Biochemist: The target is a phage tail assembly protein from Neisseriaceae: MAKLKFQPNPTFKLLVSVPIAGQLEDEEVTFTVKYLTRKQLGEMVEKADESLYDYLCRSLKYLVVGWDLDVEFNEQNLDILLDNYPQIPERFKDKYLKEYLGNAEKN

The starting binder is a nanobody, numbered sequentially: QVQLQESGGGLVQPGGSLRLSCSASGSDLSDYDTGWYRQALGKQRELVANIYTSGNTNYIDSVKGRFTISRDNAKNMVYLQMNSLKPEDTAVYFCNAEDPKGSRSGSADQYWGQGTQVTVSS

Computed backbone of the complex, before any changes:
């Protein structure tokens, strides 16, 4: 029977929807992401001369350790993905925090 | 529901090789994303390598080119071939299985083995 684990799983799946120009339905990418402790999350702050977009990309790159795409996961391909779909960093951050704080639908 | 058992750990010299095996019972590993994690003394458990249900593989940078994850669906086994081992690879290695949809499947559990010790020392 399930009970609270004292140590959370080190990673979890994060599903991020991506709007596609000219298409009604979003596409979805599944990232494997690190579970950060509250202390670790609090250490992720914007640098003084960093744009919000650059911060969101840097944050994403720190958290993501894998994906379900048909191309090799590496930093070069991650940079290409983020350049191709600039909507991802903000959606990723919003989705990460939502999953981290919990989806309240299940009692 | 899924029970995992690792084997193949041990003591090895730097530059040496080990092959870790993970056997599963209770479900077919072909239905899960599977992988290897490691935990060094005093550190958090970290991902090492994944193999997705699609067959695509993923590695952290520090092991790329040295480690190879593979799956044998007929034997219900996942392997980690570890070559060119370094002292910093010393850790307990854990096999992991997770539903590819994560919590959206209605089963949010990840399944873990008990771990196998790998020690790389001169």

Structural biologist: Every structure and outcome here is a computed prediction, with no experimental confirmation.

Biochemist: Binder Y52 lies against target W67 and hydrogen-bonds to its backbone, while binder N58 touches target F73 and bonds to V65's backbone. Do Y52N and N58R reduce the binder's hold?

Structural biologist: Yes, the predicted hold is greatly reduced. No reliable pose emerges, so contacts cannot explain the loss.

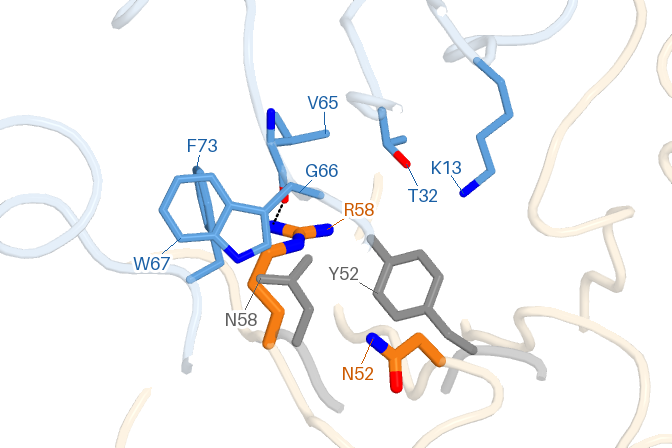
Binder edits Y52N and N58R, old side chains gray and new orange, with target K13, T32, V65, G66, W67 and F73 in blue. Throughout, dashed lines are the polar contacts of just the one model drawn; only those that persist from model to model count as bonds in the text.

Biochemist: Do Y52L, replacing that same tyrosine, and S107Q, at a position without steady contact, render the binder less effective?

Structural biologist: No, it is predicted to bind more effectively, and becomes the incumbent, the design that later edits build on. Binder L52 rests against target D68, and binder N58 trades its earlier contacts for target G66 and W67's backbone. Binder Q107 stays unengaged, so leucine seems the likelier contributor, though neither edit is isolated.

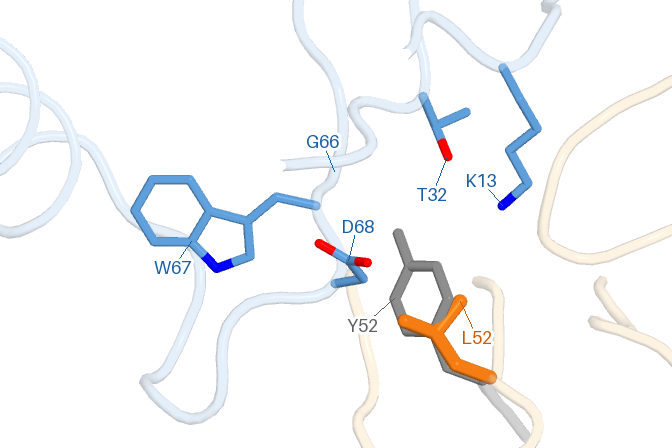
Y52L with target G66, W67 and D68.

Biochemist: Binder Q110 touches target N9 and hydrogen-bonds to T11's backbone. After Q110Y, is binding more or less avid?

Structural biologist: Much less avid, as modelled. Tyrosine keeps those contacts and adds a bond to T11, but binder W112 loses its bond to N9. The ring may crowd that corner.

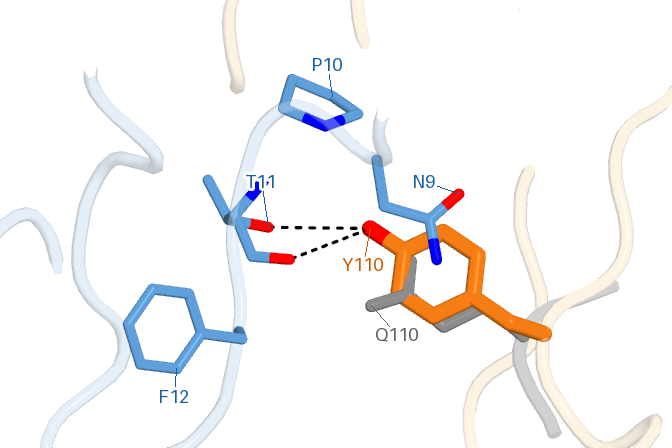
Q110Y with target N9, P10, T11 and F12.

Biochemist: Binder E98 lies against target K13, and binder P100 grazes target K13 and T30. What do E98D and P100Y do to affinity?

Structural biologist: They raise predicted affinity, and both join the incumbent. D98 forms a salt bridge with K13, while Y100 covers K13 and T30. Binder N56 gains a bond to target D68's backbone, though binder D33 stops packing against K13. Better charge placement and a broader packing surface could both contribute.

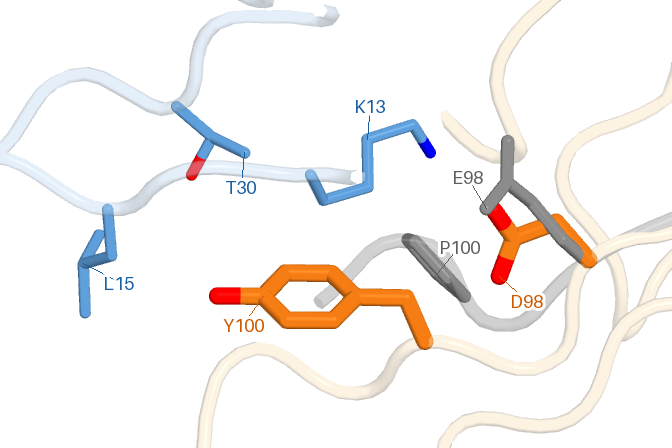
E98D and P100Y with target K13, L15 and T30.

Biochemist: Binder A108 has no stable partner, whereas Q110 reaches target N9 and T11. With A108V and Q110N, is binding tightened or loosened?

Structural biologist: Sharply loosened, by the prediction. Valine stays unengaged, and asparagine only brushes N9, probably too short to reach T11's backbone.

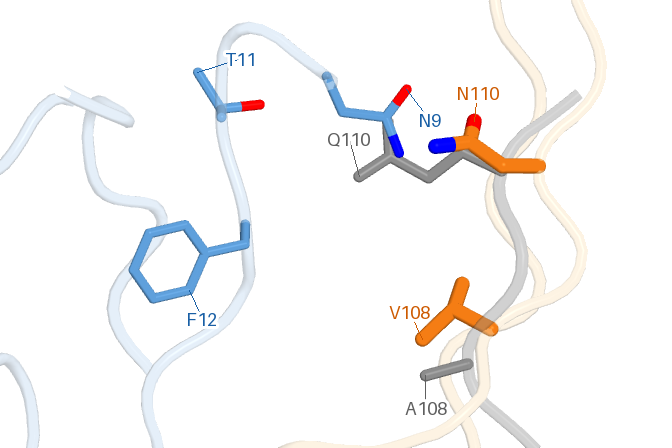
A108V and Q110N with target N9, T11 and F12.

Biochemist: Binder G102 skims target L15. Does G102S reduce the hold?

Structural biologist: No, the computed hold is essentially unaffected, and the incumbent stays. Serine finds no lasting contact, suggesting this position contributes little.

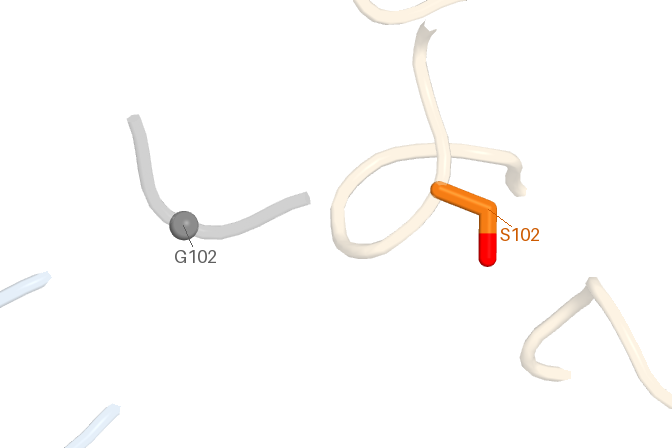
G102S, with the old binder laid onto the new pose and no target residue close enough to draw.

Biochemist: Binder L52 meets target D68, and binder Y100 covers target K13 and T30. Do L52V and Y100Q render the binder less effective?

Structural biologist: Yes, far less effective in the prediction. Valine merely grazes target W67, glutamine hardly reaches K13, and binder N56 loses its bond to D68. Both replacements plausibly give up useful packing.

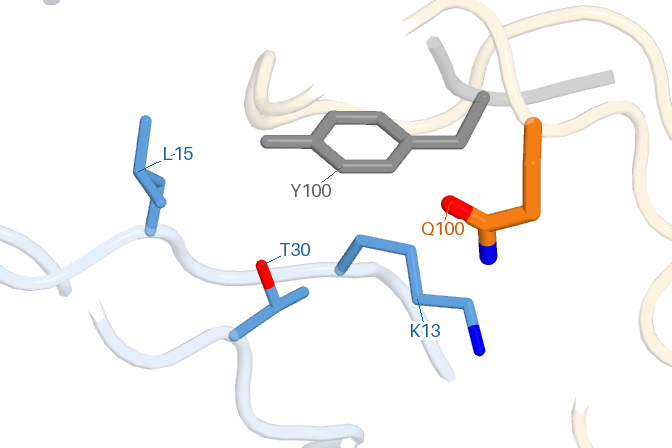
Y100Q with target K13, L15 and T30.

Biochemist: Binder N50 only brushes target T32. After N50L, does the binder bind more or less avidly?

Structural biologist: Far less avidly, the prediction suggests. Leucine settles against T32, and binder S105 picks up target L14, L15 and K95. However, binder D98 loses its bridge to target K13, and binder N56 its bond to target D68. Those losses apparently outweigh the added contacts.

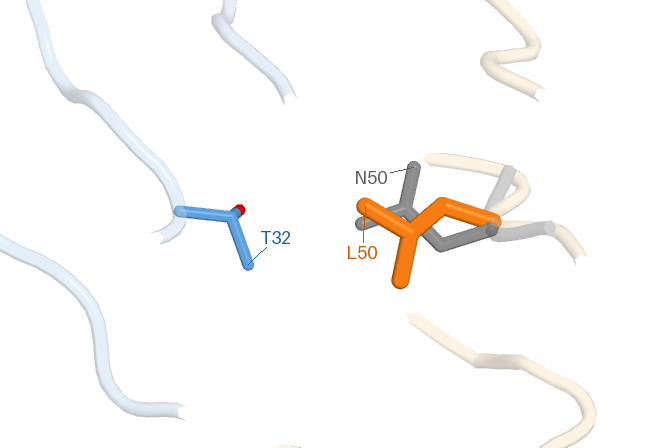
N50L with target T32.

Biochemist: With binder N50 near target T32 and binder L52 against target D68, what do N50Q and L52E do to affinity?

Structural biologist: They lower predicted affinity steeply. Glutamine hydrogen-bonds to target K13 and T32, and glutamate still meets D68, but binder D98's salt bridge disappears. Glutamine may compete for the lysine, and glutamate may be repelled by D68.

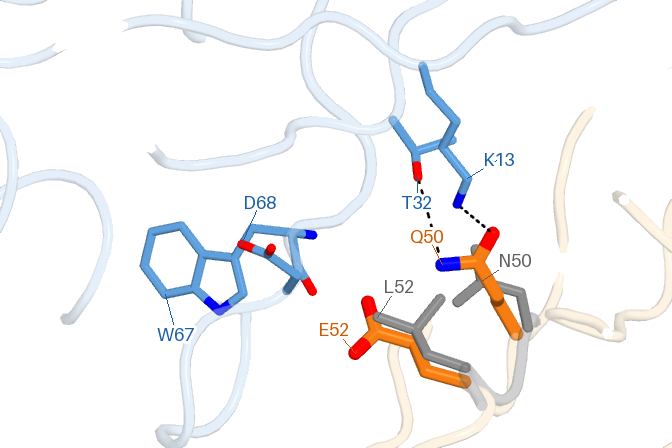
N50Q and L52E with target K13, T32, W67 and D68.

Biochemist: Binder D98 and Y100 both engage target K13, the tyrosine also touching T30. With D98H and Y100H, is binding tightened or loosened?

Structural biologist: Greatly loosened, as computed. Binder H98 lies against target F12 and K13 without a salt bridge, and binder H100 scarcely reaches K13. Binder N56 and N58 also lose bonds to the target backbone. Histidine probably replaces neither the negative charge nor the larger ring.

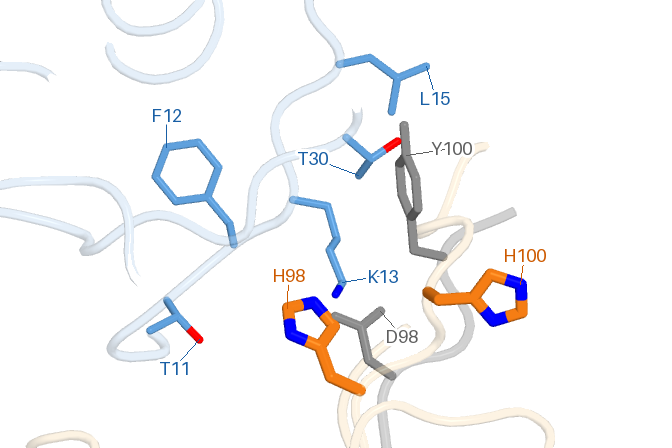
D98H and Y100H with target F12, K13 and T30.

Biochemist: Does Y100W, changing only the ring over target K13 and T30, reduce the hold?

Structural biologist: No, the expected hold is about the same, so the incumbent keeps tyrosine. Tryptophan covers the same residues, suggesting that either large aromatic face serves.

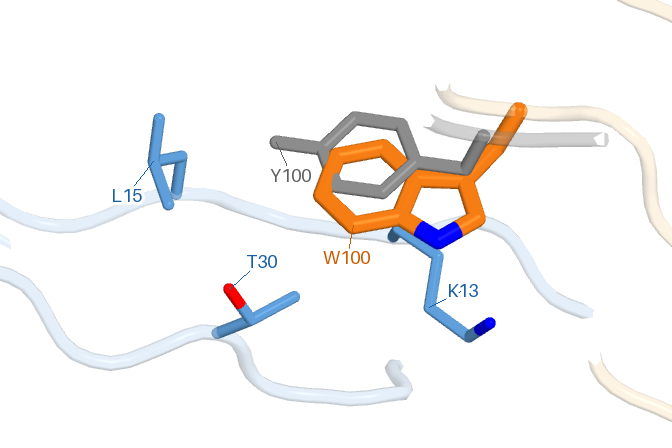
Y100W with target K13, L15 and T30.

Biochemist: Binder R104 has no steady partner in the incumbent, while Q110 engages target N9 and T11. Do R104S and Q110S render the binder less effective?

Structural biologist: Yes, predicted binding is much poorer. The pose shifts: binder S110 bonds to target N9, binder S104 grazes target K13 and T30, and binder residues 106 to 108 gain hydrogen bonds. These apparently cannot offset losing the bond to T11's backbone, along with binder D98's salt bridge, Y100's packing against T30 and W112's bond to N9.

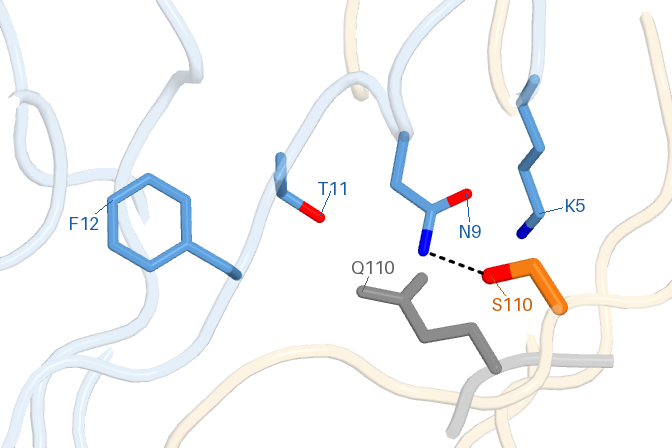
Q110S with target K5, N9, T11 and F12.

Biochemist: Binder N56 hydrogen-bonds to the backbone of target D68 and L69. After N56V, is binding more or less avid?

Structural biologist: More avid, as modelled, and valine enters the incumbent. It gives up those bonds and nestles against D68. Perhaps they were worth little, since polar groups must shed water to bond with each other.

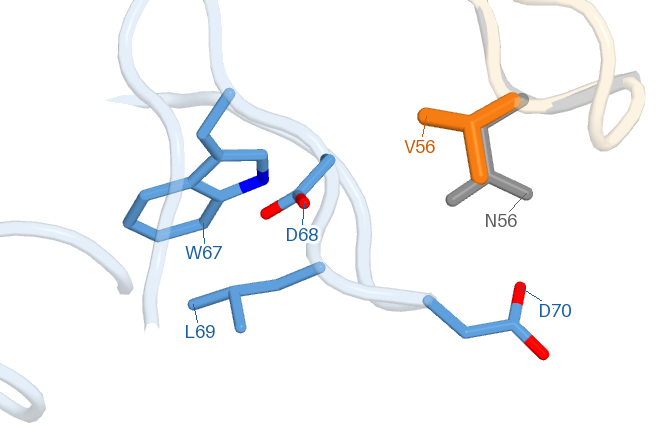
N56V with target W67, D68, L69 and D70.

Biochemist: Binder L52 also rests against target D68. What does L52Q do to affinity?

Structural biologist: It lowers computed affinity sharply. Glutamine keeps that contact and bonds to target W67's backbone, but binder N50 loses a hydrogen bond it now makes to target T32 in the incumbent. A polar side chain here may disturb its neighbour.

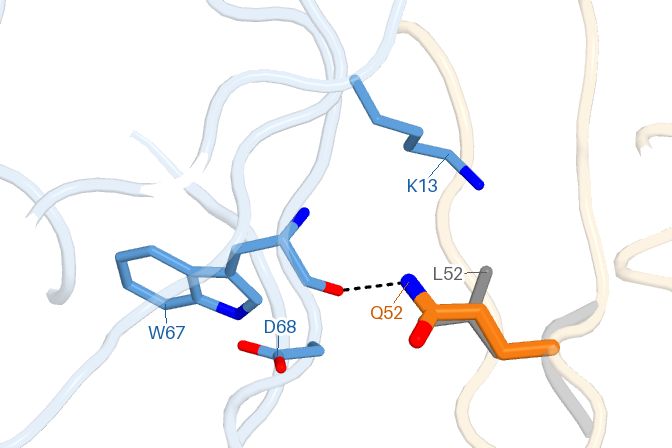
L52Q with target K13, W67 and D68.

Biochemist: Binder N58 sits against target G66 and bonds to W67's backbone, while binder Y59 skims target F73. With N58Y and Y59R, is binding tightened or loosened?

Structural biologist: Drastically loosened in the prediction, with no dependable pose to interpret. Tyrosine might not fit so near the backbone, but that is conjecture.

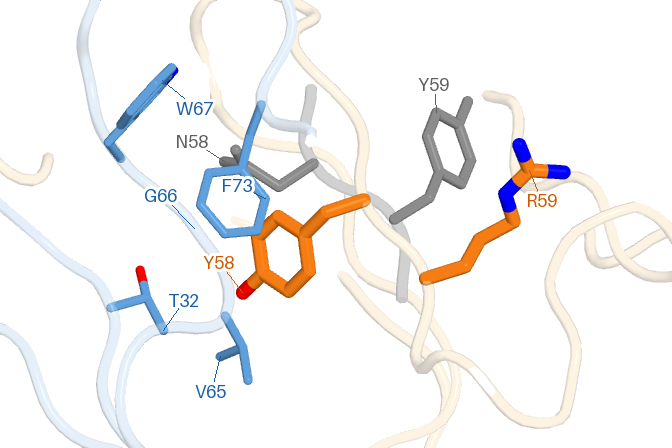
N58Y and Y59R with target G66, W67 and F73.

Biochemist: Binder N50 bonds to target T32, and binder Y100 covers target K13 and T30. Do N50M and Y100F reduce the hold?

Structural biologist: Yes, the predicted hold is reduced. Phenylalanine keeps tyrosine's contacts, and methionine lies against target T32 and G66, but binder V56's packing and D98's salt bridge go. That bridge vanishes in every trial replacing N50, so methionine is the likelier cause.

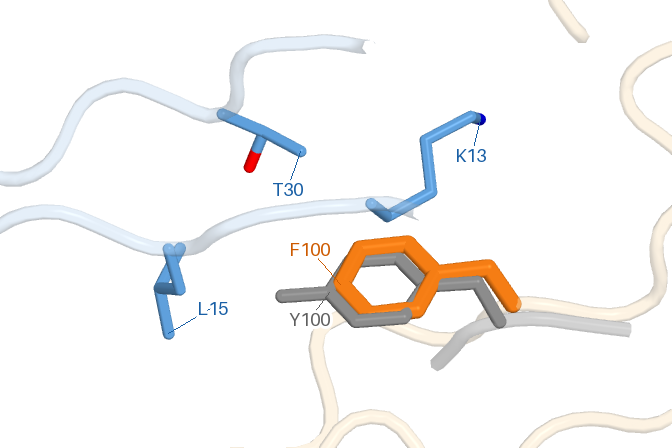
Y100F with target K13, L15 and T30.

Biochemist: Binder N58 and Q110 bond to the target backbone at W67 and T11, respectively. Do N58I and Q110S render the binder less effective?

Structural biologist: Yes, far less effective, as computed. Removing both amides could cost both backbone anchors, but the pose is too uncertain to tell.

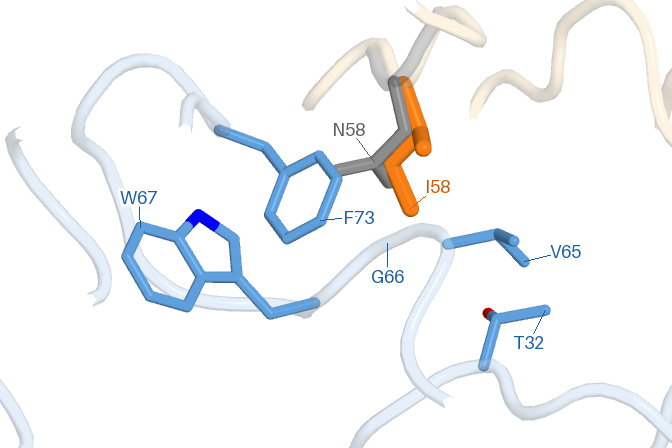
N58I, laid onto the earlier design's pose, with target V65, G66, W67 and F73.

Biochemist: Binder D98 pairs with target K13. After D98N, does the binder bind more or less avidly?

Structural biologist: Much less avidly, by the prediction. Asparagine finds no steady partner. Binder R104 and S105 gain contacts, but binder Y37 and R45 lose packing against target T11 and P10, and binder N50 loses its bond to target T32. Since asparagine is nearly aspartate's shape, the charge probably matters.

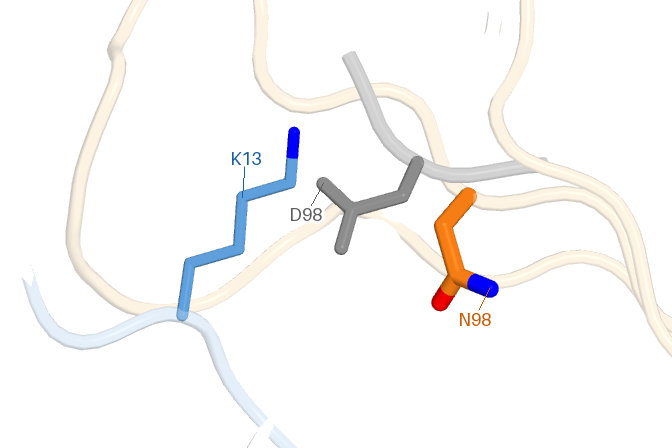
D98N with target K13.

Biochemist: Which design is best overall?

Structural biologist: The incumbent carrying Y52L, N56V, E98D, P100Y and S107Q, predicted to bind far better than the start, with a confidently modelled interface: QVQLQESGGGLVQPGGSLRLSCSASGSDLSDYDTGWYRQALGKQRELVANILTSGVTNYIDSVKGRFTISRDNAKNMVYLQMNSLKPEDTAVYFCNADDYKGSRSGQADQYWGQGTQVTVSS

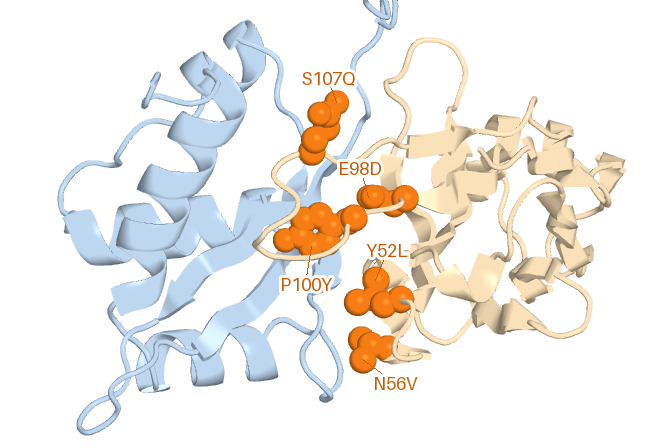
The final complex, target pale blue and binder pale orange, with side chains that differ from the start as orange spheres.

Biochemist: What does this target want from a binder?

Structural biologist: The predictions favor surrounding target K13 with acidic binder residues D33 and D98 and a large aromatic, tyrosine or tryptophan, at binder position 100. Against target D68 they favor nonpolar side chains, leucine at binder position 52 and valine at 56.

They also favor keeping the binder's amides: N50 for target T32, and N58 and Q110 for the target backbone at W67 and T11, although N58 is never edited alone. Binder framework residues Y37, R45 and W112 engage the target stretch from N9 to T11, with binder Q44, L47 and K64 contributing elsewhere, but no trial edits these.

The predictions argue against neutralizing binder D98, resizing Q110, enlarging N50 or making position 52 polar. New contacts tend not to pay when they come at the expense of the salt bridge or the hydrogen bonds to target N9, T11 and T32.